# Shaping an antibody around a lysine in a topoisomerase repeat

A loop lysine sits between the third CDR loops of an antibody Fv, offering a positive tip, a long hydrocarbon stem and a backbone that can hydrogen bond. It belongs to our target, a topoisomerase C-terminal repeat-containing protein from Bacilli. Every structure and binding effect here is predicted, and none is measured.

Target: MGSCPLCGQAVVDRKKFYGCQGYQTGCKFTLPKTLLGKKLSSAVVKKLLSGKESGLLKGFVSKKGKRFDARLRLENGSIAFTFPEGAAKREKT

Starting antibody: VH: QVQLVQSGAEVQKPGASVKVSCKASGYTFTDYAINWVRQATGQGLEWMGWMNPKLGTTGYAQKFQGRVTLTRNTSISTAYMELTSLRSEDTAVYYCATDILDPDGPPRGFQYWGQGTLVTVSS VL: DIQLTQSPSSLSASVGDSVTITCRASQGILNGLAWYQQRPGKVPEVLIYAASFLASGVPSRFSGSGSGTDFTLTISSLQPEDVATYYCQKDYGLTTTFGQGTRLEIK

Backbone model:
Amino acid sequence: MGSCPLCGQAVVDRKKFYGCQGYQTGCKFTLPKTLLGKKLSSAVVKKLLSGKESGLLKGFVSKKGKRFDARLRLENGSIAFTFPEGAAKREKT
Amino acid sequence: QVQLVQSGAEVQKPGASVKVSCKASGYTFTDYAINWVRQATGQGLEWMGWMNPKLGTTGYAQKFQGRVTLTRNTSISTAYMELTSLRSEDTAVYYCATDILDPDGPPRGFQYWGQGTLVTVSS
Amino acid sequence: DIQLTQSPSSLSASVGDSVTITCRASQGILNGLAWYQQRPGKVPEVLIYAASFLASGVPSRFSGSGSGTDFTLTISSLQPEDVATYYCQKDYGLTTTFGQGTRLEIK
């Protein structure tokens, strides 16, 4: 899948999550296979692990039940969202 | 059936080094990290680091970086913790511990602990 | 390194009481938190893992909750054998850390 952002070992496809190869032996980094109602494709996960932002992903469902679209990135080993409205405004400033 | 058995108590002088052993049995030694935790009398638990027995790689707590070395001998399923430049405040019980976690499940905490090794540093 | 701060540092309660111990992480750790009991003279034992799962053989009067940065351990119907020091542990990412501990005594 790619390199672990915390330790550099391979990230592997496990049954319930994507996890660092060292998960049992020191480094407990994981990424979910499903995020806010949306299944993350292996292509999206590989892109995140390469240090890149994903394409626009549609159909997330917030904890309050509202649908939204966003791009994903990793920030300190955790998934962060980038929203389309913020991206347009940032380009103008 | 999982068991971690540590070497006996040590008395050392300031400036010396100590090496504590931890022999594992009842599971595949190379599949799980060995962690080291110490506890001074009447004090809290202090994590020192983990050691990957398959690769020999380590991750240390910042406080111990440069003074602790974690190693193993896979042929006898034994982990070692060496602490150098000993001071009186290093007097503590030293534990090895492991989390025998399912690769598809969450971390389960350190389920198995050695009996502890008292290291006393005195002049 | 992520810091864990337990509250309170000590408490005294009566048999039958319900007590709550909190653990706050300096950064989010998802559900990567365990709770330990250390009885006097004994090695530590896992009570709760992944914030809320009861370890094997642990009485159901122990429970854990929380995620992110704020976690709690609750002991309902306190028993005499619950005299111990309780520790939280961060078990997510590259390193681990213990909280400073909470000493529980019976009045």

Numbering runs sequentially along each chain. Antibody residues carry VH or VL, and all others, including that lysine, K28, are the target's. Each mutant is built on and compared with the working design, the best so far.

## The CDR-H3 and CDR-L3 loops around Q24 and K28

What do VH D104N and VL G93S do? The aspartate lies against target K15 and hydrogen bonds to its backbone, while the glycine pairs backbone to backbone with K28. The mutant ranks far worse and has no reliable pose. Lost charge or crowding by serine could be responsible.

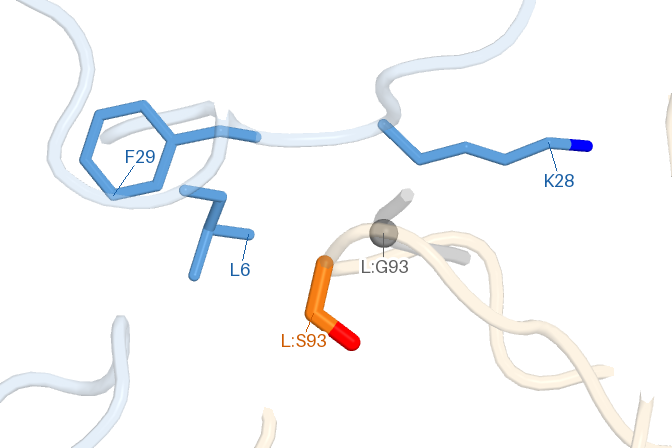
VL G93S near target L6, K28 and F29, with the old side chain gray, the new one orange and the target blue. Here and below, any dashes link polar atoms that lie close in one sampled model; only those that persist from model to model count as bonds in the text.

How about VH P103F with VH P106D, replacing prolines that rest on target Q24 and graze Y23, respectively? Predicted affinity falls steeply, and the antibody cannot be placed with confidence. Proline restricts the backbone, so removing both may loosen CDR-H3.

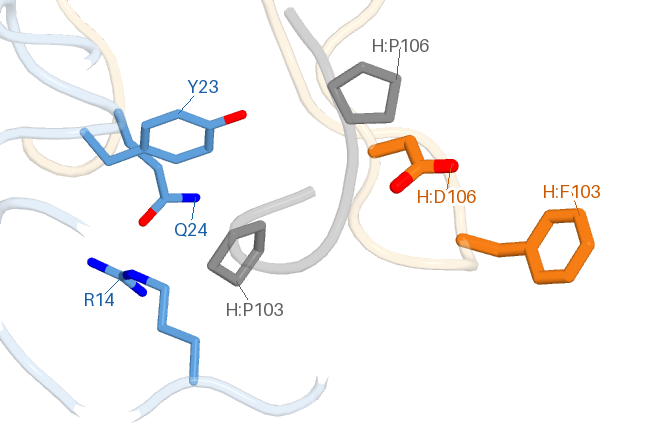
VH P103F and P106D, laid onto the earlier pose, beside target R14, Y23 and Q24.

What happens with VH N52L and VH L101H? The asparagine hydrogen bonds to target T25, and the leucine covers Y23 and Q24, bonding to Q24 through its backbone. The pair is predicted to be strongly deleterious. No dependable structure emerges, but trading a polar contact for a greasy one, and the reverse, plausibly mismatches both spots.

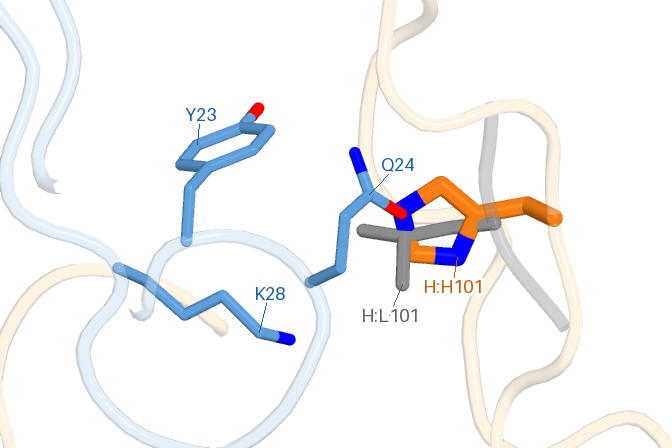
VH L101H with target Y23, Q24 and K28.

And VH D99P with VH L101P, changing that same leucine and an aspartate that only brushes target K28? This mutant ranks worse, with an uncertain pose. The prolines may bend CDR-H3 unfavorably. The starting antibody remains the working design.

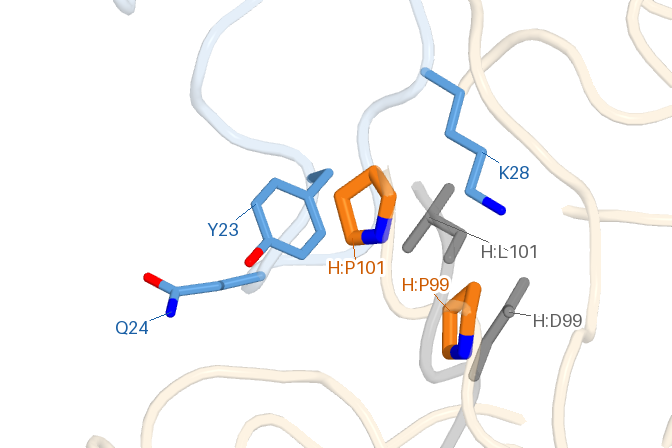
VH D99P and L101P near target Y23, Q24 and K28.

What comes of VH G105E and VH P107F? The glycine's backbone hydrogen bonds to target Y23, and the proline leans on K28. Predicted affinity rises sharply, and both mutations are carried forward.

The glutamate forms a salt bridge with target K16, and the phenylalanine lies against K28. Charge pairing and a broader nonpolar surface probably help, though the whole pose also shifts. VH Y32 and VH A33 release target Q24 and T25, while VH W50 picks up T25 and both VH N52 and VH L55 engage Q24.

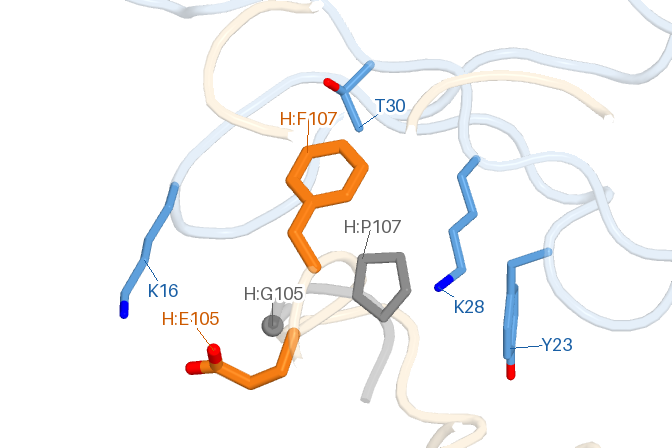
VH G105E and P107F among target K16, Y23, K28 and T30.

In this new pose, how do VH P103F and VL D91I fare? The proline now touches target R14 and Y23, and the aspartate makes a salt bridge with K28. The pair is predicted to be neutral and is not kept. Phenylalanine extends to target V12, G19 and C20, but isoleucine offers K28 only packing, and VH F107 slips off that lysine. Gains and losses may cancel.

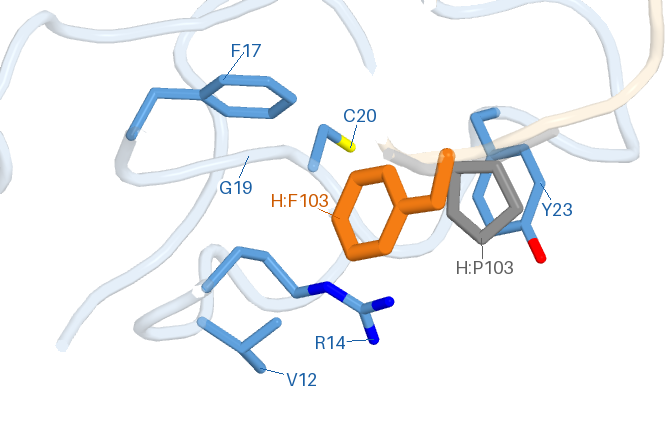
VH P103F with target V12, R14, F17, G19, C20 and Y23.

What about VH P106V with VL G93W? Both original residues hydrogen bond to target K28 through their backbones, and the proline also sits against F17. The mutant ranks far worse and yields no trustworthy pose. Both replacements of VL G93 come with steep losses, suggesting that this close backbone approach leaves little room for a side chain, although neither is tested alone.

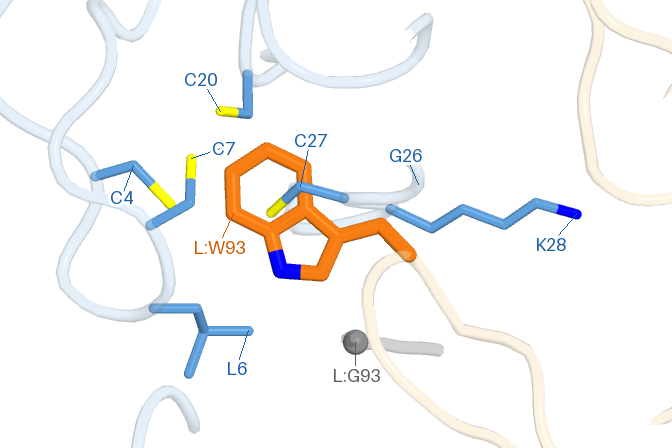
VL G93W, laid onto the earlier pose, near target L6, C7, C20, G26, C27 and K28.

## The flanks, from R14 and G26 to S78

Do VH W50K and VL Y92S change the ranking? The tryptophan covers target T25 and G26, while the tyrosine touches F29 and hydrogen bonds to the backbones of T30 and G77. Predicted affinity holds about level, so the working design stays.

Lysine keeps the target G26 contact and adds a hydrogen bond to its backbone. Serine merely grazes K28, and VL L30 and VL T69 lose target T30 and K92, respectively. The new bond may offset these losses, but the contacts do not fully explain the tie.

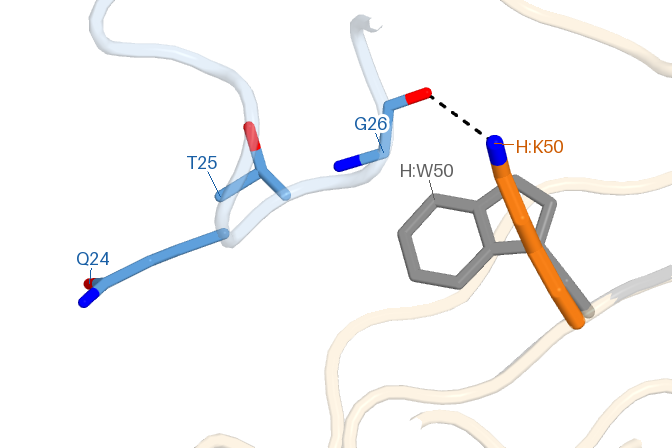
VH W50K beside target Q24, T25 and G26.

What follows from VH F107Q and VL Q27L? The phenylalanine rests on target K28, and VL Q27 hydrogen bonds to S78 and the N76 backbone. This mutant ranks worse. The new VH glutamine bonds to the K28 backbone, but leucine scarcely reaches target E75, N76 and S78, and VL L30 leaves T30. The added bond apparently cannot repay the lost aromatic packing and polar contacts.

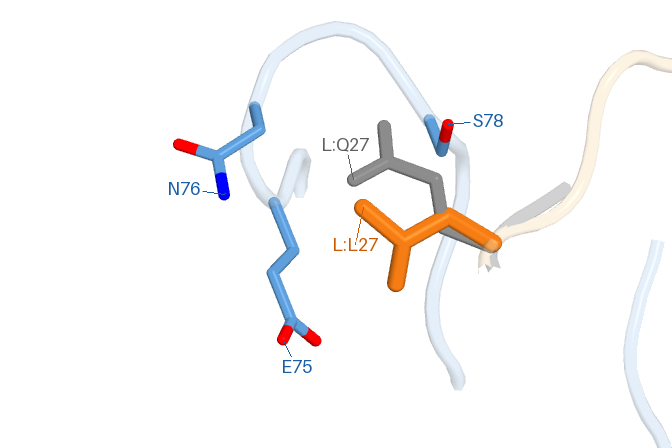
VL Q27L near target E75, N76 and S78.

How does VH P103F do alongside VL G28W? The proline contacts target R14 and Y23, and the glycine offers only a backbone hydrogen bond to S78. The pair is predicted to be beneficial and joins the working design.

Phenylalanine spreads over target V12, R14, G19, C20, Q21 and Y23. Tryptophan retains the backbone bond and settles against P32, S78 and I79, a partly nonpolar patch that should suit a large ring. VH D104 gains a salt bridge with target R14 and VH F107 reaches T30, while VL I29 and VL L30 let go of T93. Extra buried surface is the likely benefit, though neither mutation can take sole credit.

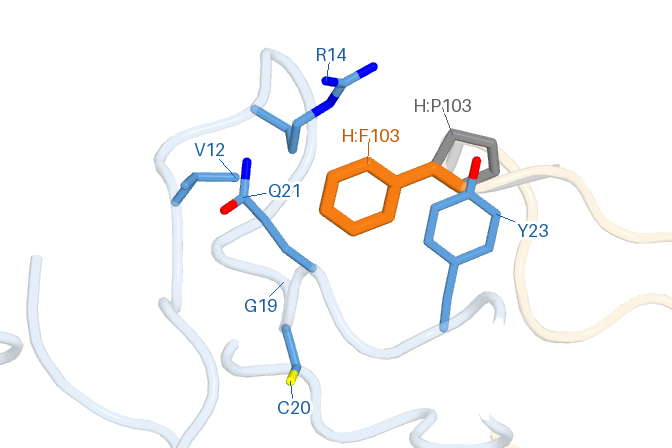
VH P103F among target V12, R14, G19, C20, Q21 and Y23.

What is the effect of VH P106V with VH F107K? The proline touches target F17 and bonds through its backbone to K28, and the phenylalanine spans K28 and T30. Predicted affinity falls a long way.

Valine keeps F17 but loses the bond, and lysine makes only a backbone hydrogen bond to Y23. VH Y32 and VH A33 regain their starting contacts as VH W50, VH N52 and VH F103 lose some of theirs. A positive charge is probably a poor neighbor for target K28.

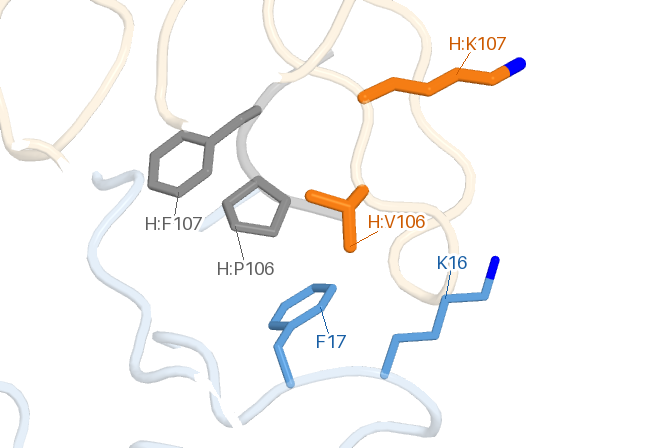
VH P106V and F107K near target K16 and F17, with the old binder laid onto the new pose.

Where do VH N52S and VH D104G land? The asparagine hydrogen bonds to the target Q24 backbone, and the aspartate pairs with R14. The mutant ranks far worse. Serine just skims Q24 and T25, glycine hardly meets F17, and VH F103 loses V12, G19 and C20. The shorter residues seem unable to reach their partners, and glycine may also relax the loop.

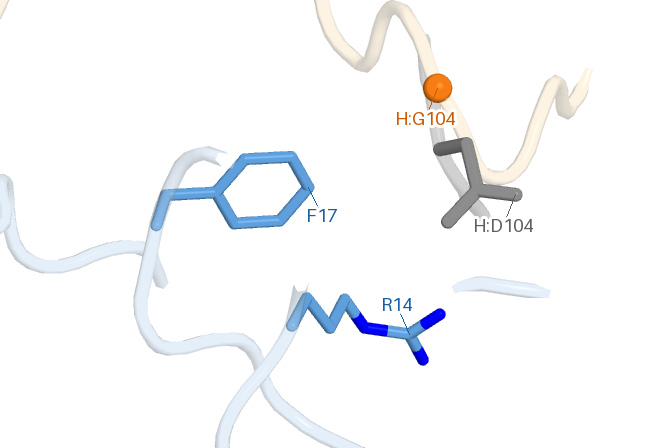
VH D104G with target R14 and F17.

## The surface from F17 across T30 to P32

What do VH P106G and VL Y92F bring? The proline holds target F17 and K28, while the tyrosine lies on F29 and T30 and bonds to the T30 and G77 backbones. They are predicted to be highly deleterious, leaving the pose unresolved. Phenylalanine lacks tyrosine's hydroxyl, but VL Y92S was tolerated in another pairing, so lost proline rigidity may matter more.

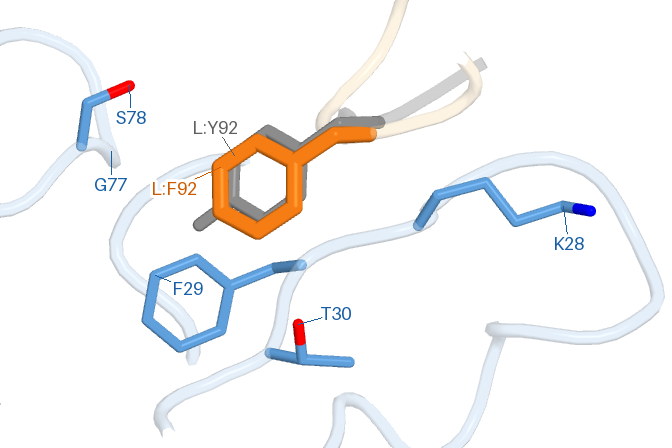
VL Y92F among target K28, F29, T30, G77 and S78.

How about VL W28T with VL L94V? The tryptophan covers target P32, S78 and I79, and the leucine meets L6 and C27. Predicted affinity falls heavily, with no convincing pose to inspect. The smaller, beta-branched side chains may leave both patches underfilled.

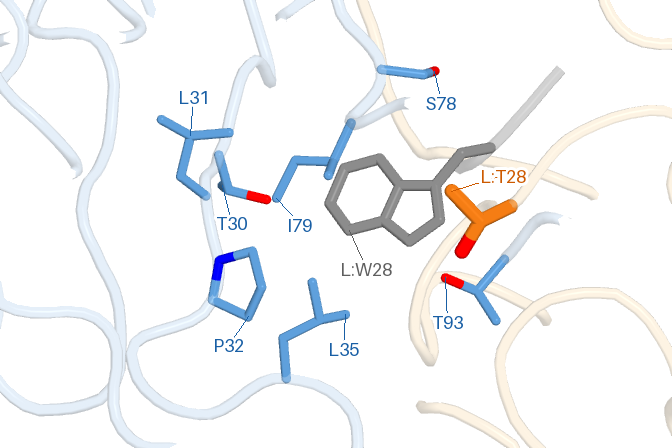
VL W28T near target T30, L31, P32, L35, S78 and I79.

What if VH F107P and VL W28G restore the starting residues, removing the rings on target K28 and T30 and on P32, S78 and I79? The result ranks far worse.

Proline still touches K28, and glycine bonds backbone to backbone with N76. VL D91 and VL Y92 gain some packing, but VL L30 leaves T30, VH D104 loses its R14 salt bridge and VH P106 its K28 bond. One or both rings may therefore support neighboring contacts as well as their own.

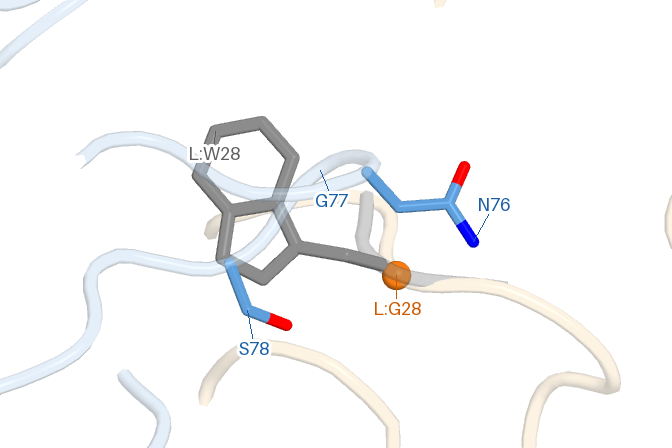
VL W28G beside target N76, G77 and S78, with the old binder laid onto the new pose.

How do VH F103M and VL L30R compare? The phenylalanine covers the patch around target R14 and Y23, and the leucine touches T30 and P32. This mutant ranks better and becomes the working design.

Methionine keeps just R14, Q21 and Y23. Arginine lies along target F17 and T30 and hydrogen bonds to T30, while VH E105 loses its K16 salt bridge. Arginine's reach and polar tip may supply the gain, or flexible methionine may fit more comfortably despite covering less.

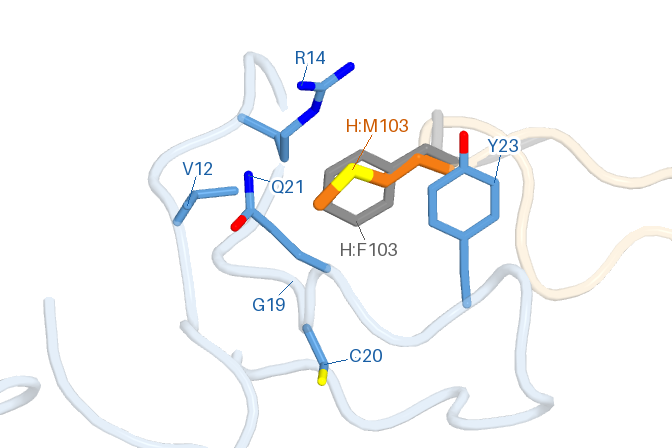
VH F103M with target V12, R14, G19, C20, Q21 and Y23.

What happens with VH M103W and VH P106E? The methionine lies on target R14, Q21 and Y23, and the proline still engages F17 and K28. Predicted affinity falls. Tryptophan adds V12 and a backbone bond to R14, and VL R30 reaches P32. Glutamate keeps F17, but the backbone bond to K28 disappears, as does the packing of VH F107 on that lysine. The looser hold on K28 probably outweighs the additions.

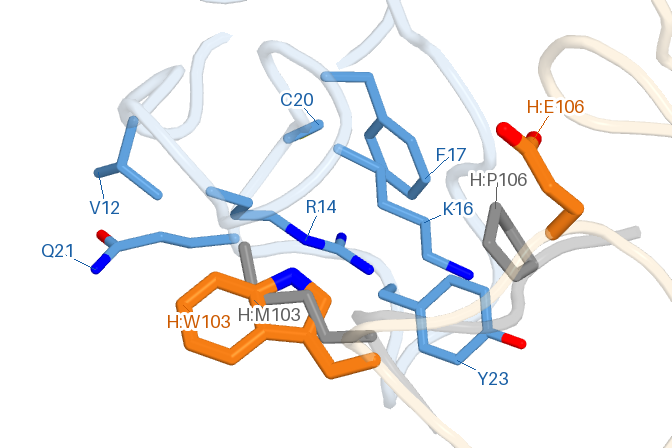
VH M103W and P106E among target V12, R14, K16, F17, Q21 and Y23.

How do VL Y92L and VL L94F fare together? The tyrosine rests on target F29 and T30 and hydrogen bonds to the T30 and G77 backbones, while the leucine sits against L6 and C27. The pair is predicted to be strongly deleterious, so the working design stays. Without a reliable pose, the new contacts are unknown. Since VL Y92S is tolerated elsewhere and both valine and phenylalanine at VL position 94 accompany steep losses, that spot may need leucine's particular size and shape.

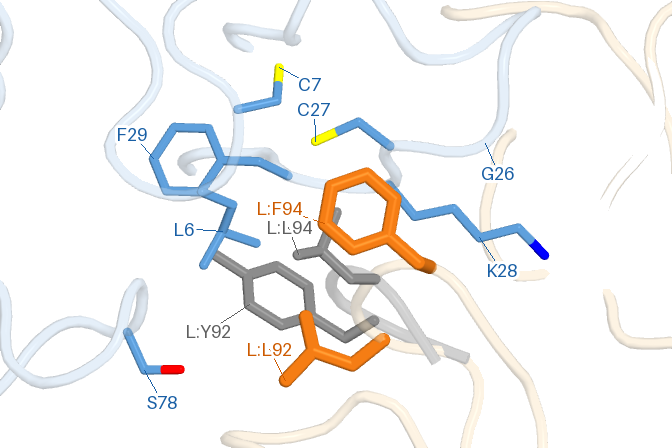
VL Y92L and L94F near target L6, C7, G26, C27, K28, F29 and S78.

## The whole interface

The best design overall carries VH P103M, G105E and P107F with VL G28W and L30R. It ranks far better than the start, and its interface is predicted with confidence.

Its sequence: VH: QVQLVQSGAEVQKPGASVKVSCKASGYTFTDYAINWVRQATGQGLEWMGWMNPKLGTTGYAQKFQGRVTLTRNTSISTAYMELTSLRSEDTAVYYCATDILDMDEPFRGFQYWGQGTLVTVSS VL: DIQLTQSPSSLSASVGDSVTITCRASQWIRNGLAWYQQRPGKVPEVLIYAASFLASGVPSRFSGSGSGTDFTLTISSLQPEDVATYYCQKDYGLTTTFGQGTRLEIK

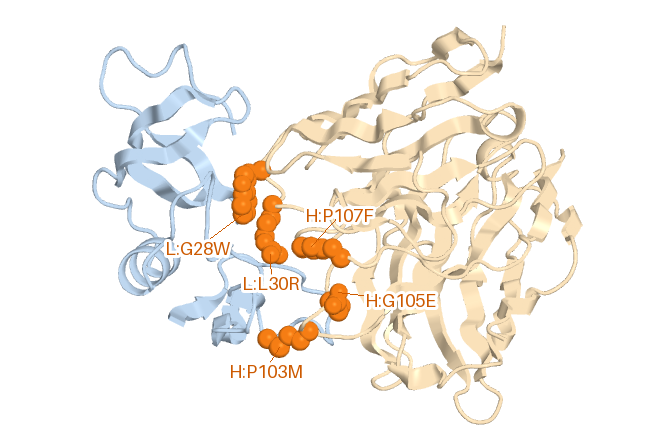
The final complex, target pale blue and binder pale orange, with side chains that differ from the start as orange spheres.

Because the mutations come in pairs, lessons about single positions are inferences. Above all, the predictions favor surrounding target K28: acids at VH D99 and VL D91 for its charge, an aromatic ring at VH F107 against its side, and backbone hydrogen bonds from rigid VH P106 and tiny VL G93.

On one flank, they favor a sizable nonpolar residue such as VH M103 over target R14, Q21 and Y23, with acidic VH D104 reaching R14 and polar VH N52 reaching Q24. VH E105 is retained, although its salt bridge is not. On the other flank, they favor a large ring at VL W28 against P32 and I79, hydrogen bonding side chains at VL Q27 and VL R30 for S78 and T30, and nonpolar VL L94 against L6 and C27. VH W50 and VL Y92 appear more negotiable, at least when changed together.

The predictions argue against replacing VH P106, VL G93 or VL L94, putting a polar or positive residue in place of VH F107, shrinking VL W28, or adding contacts on the flanks at the expense of those with target K28.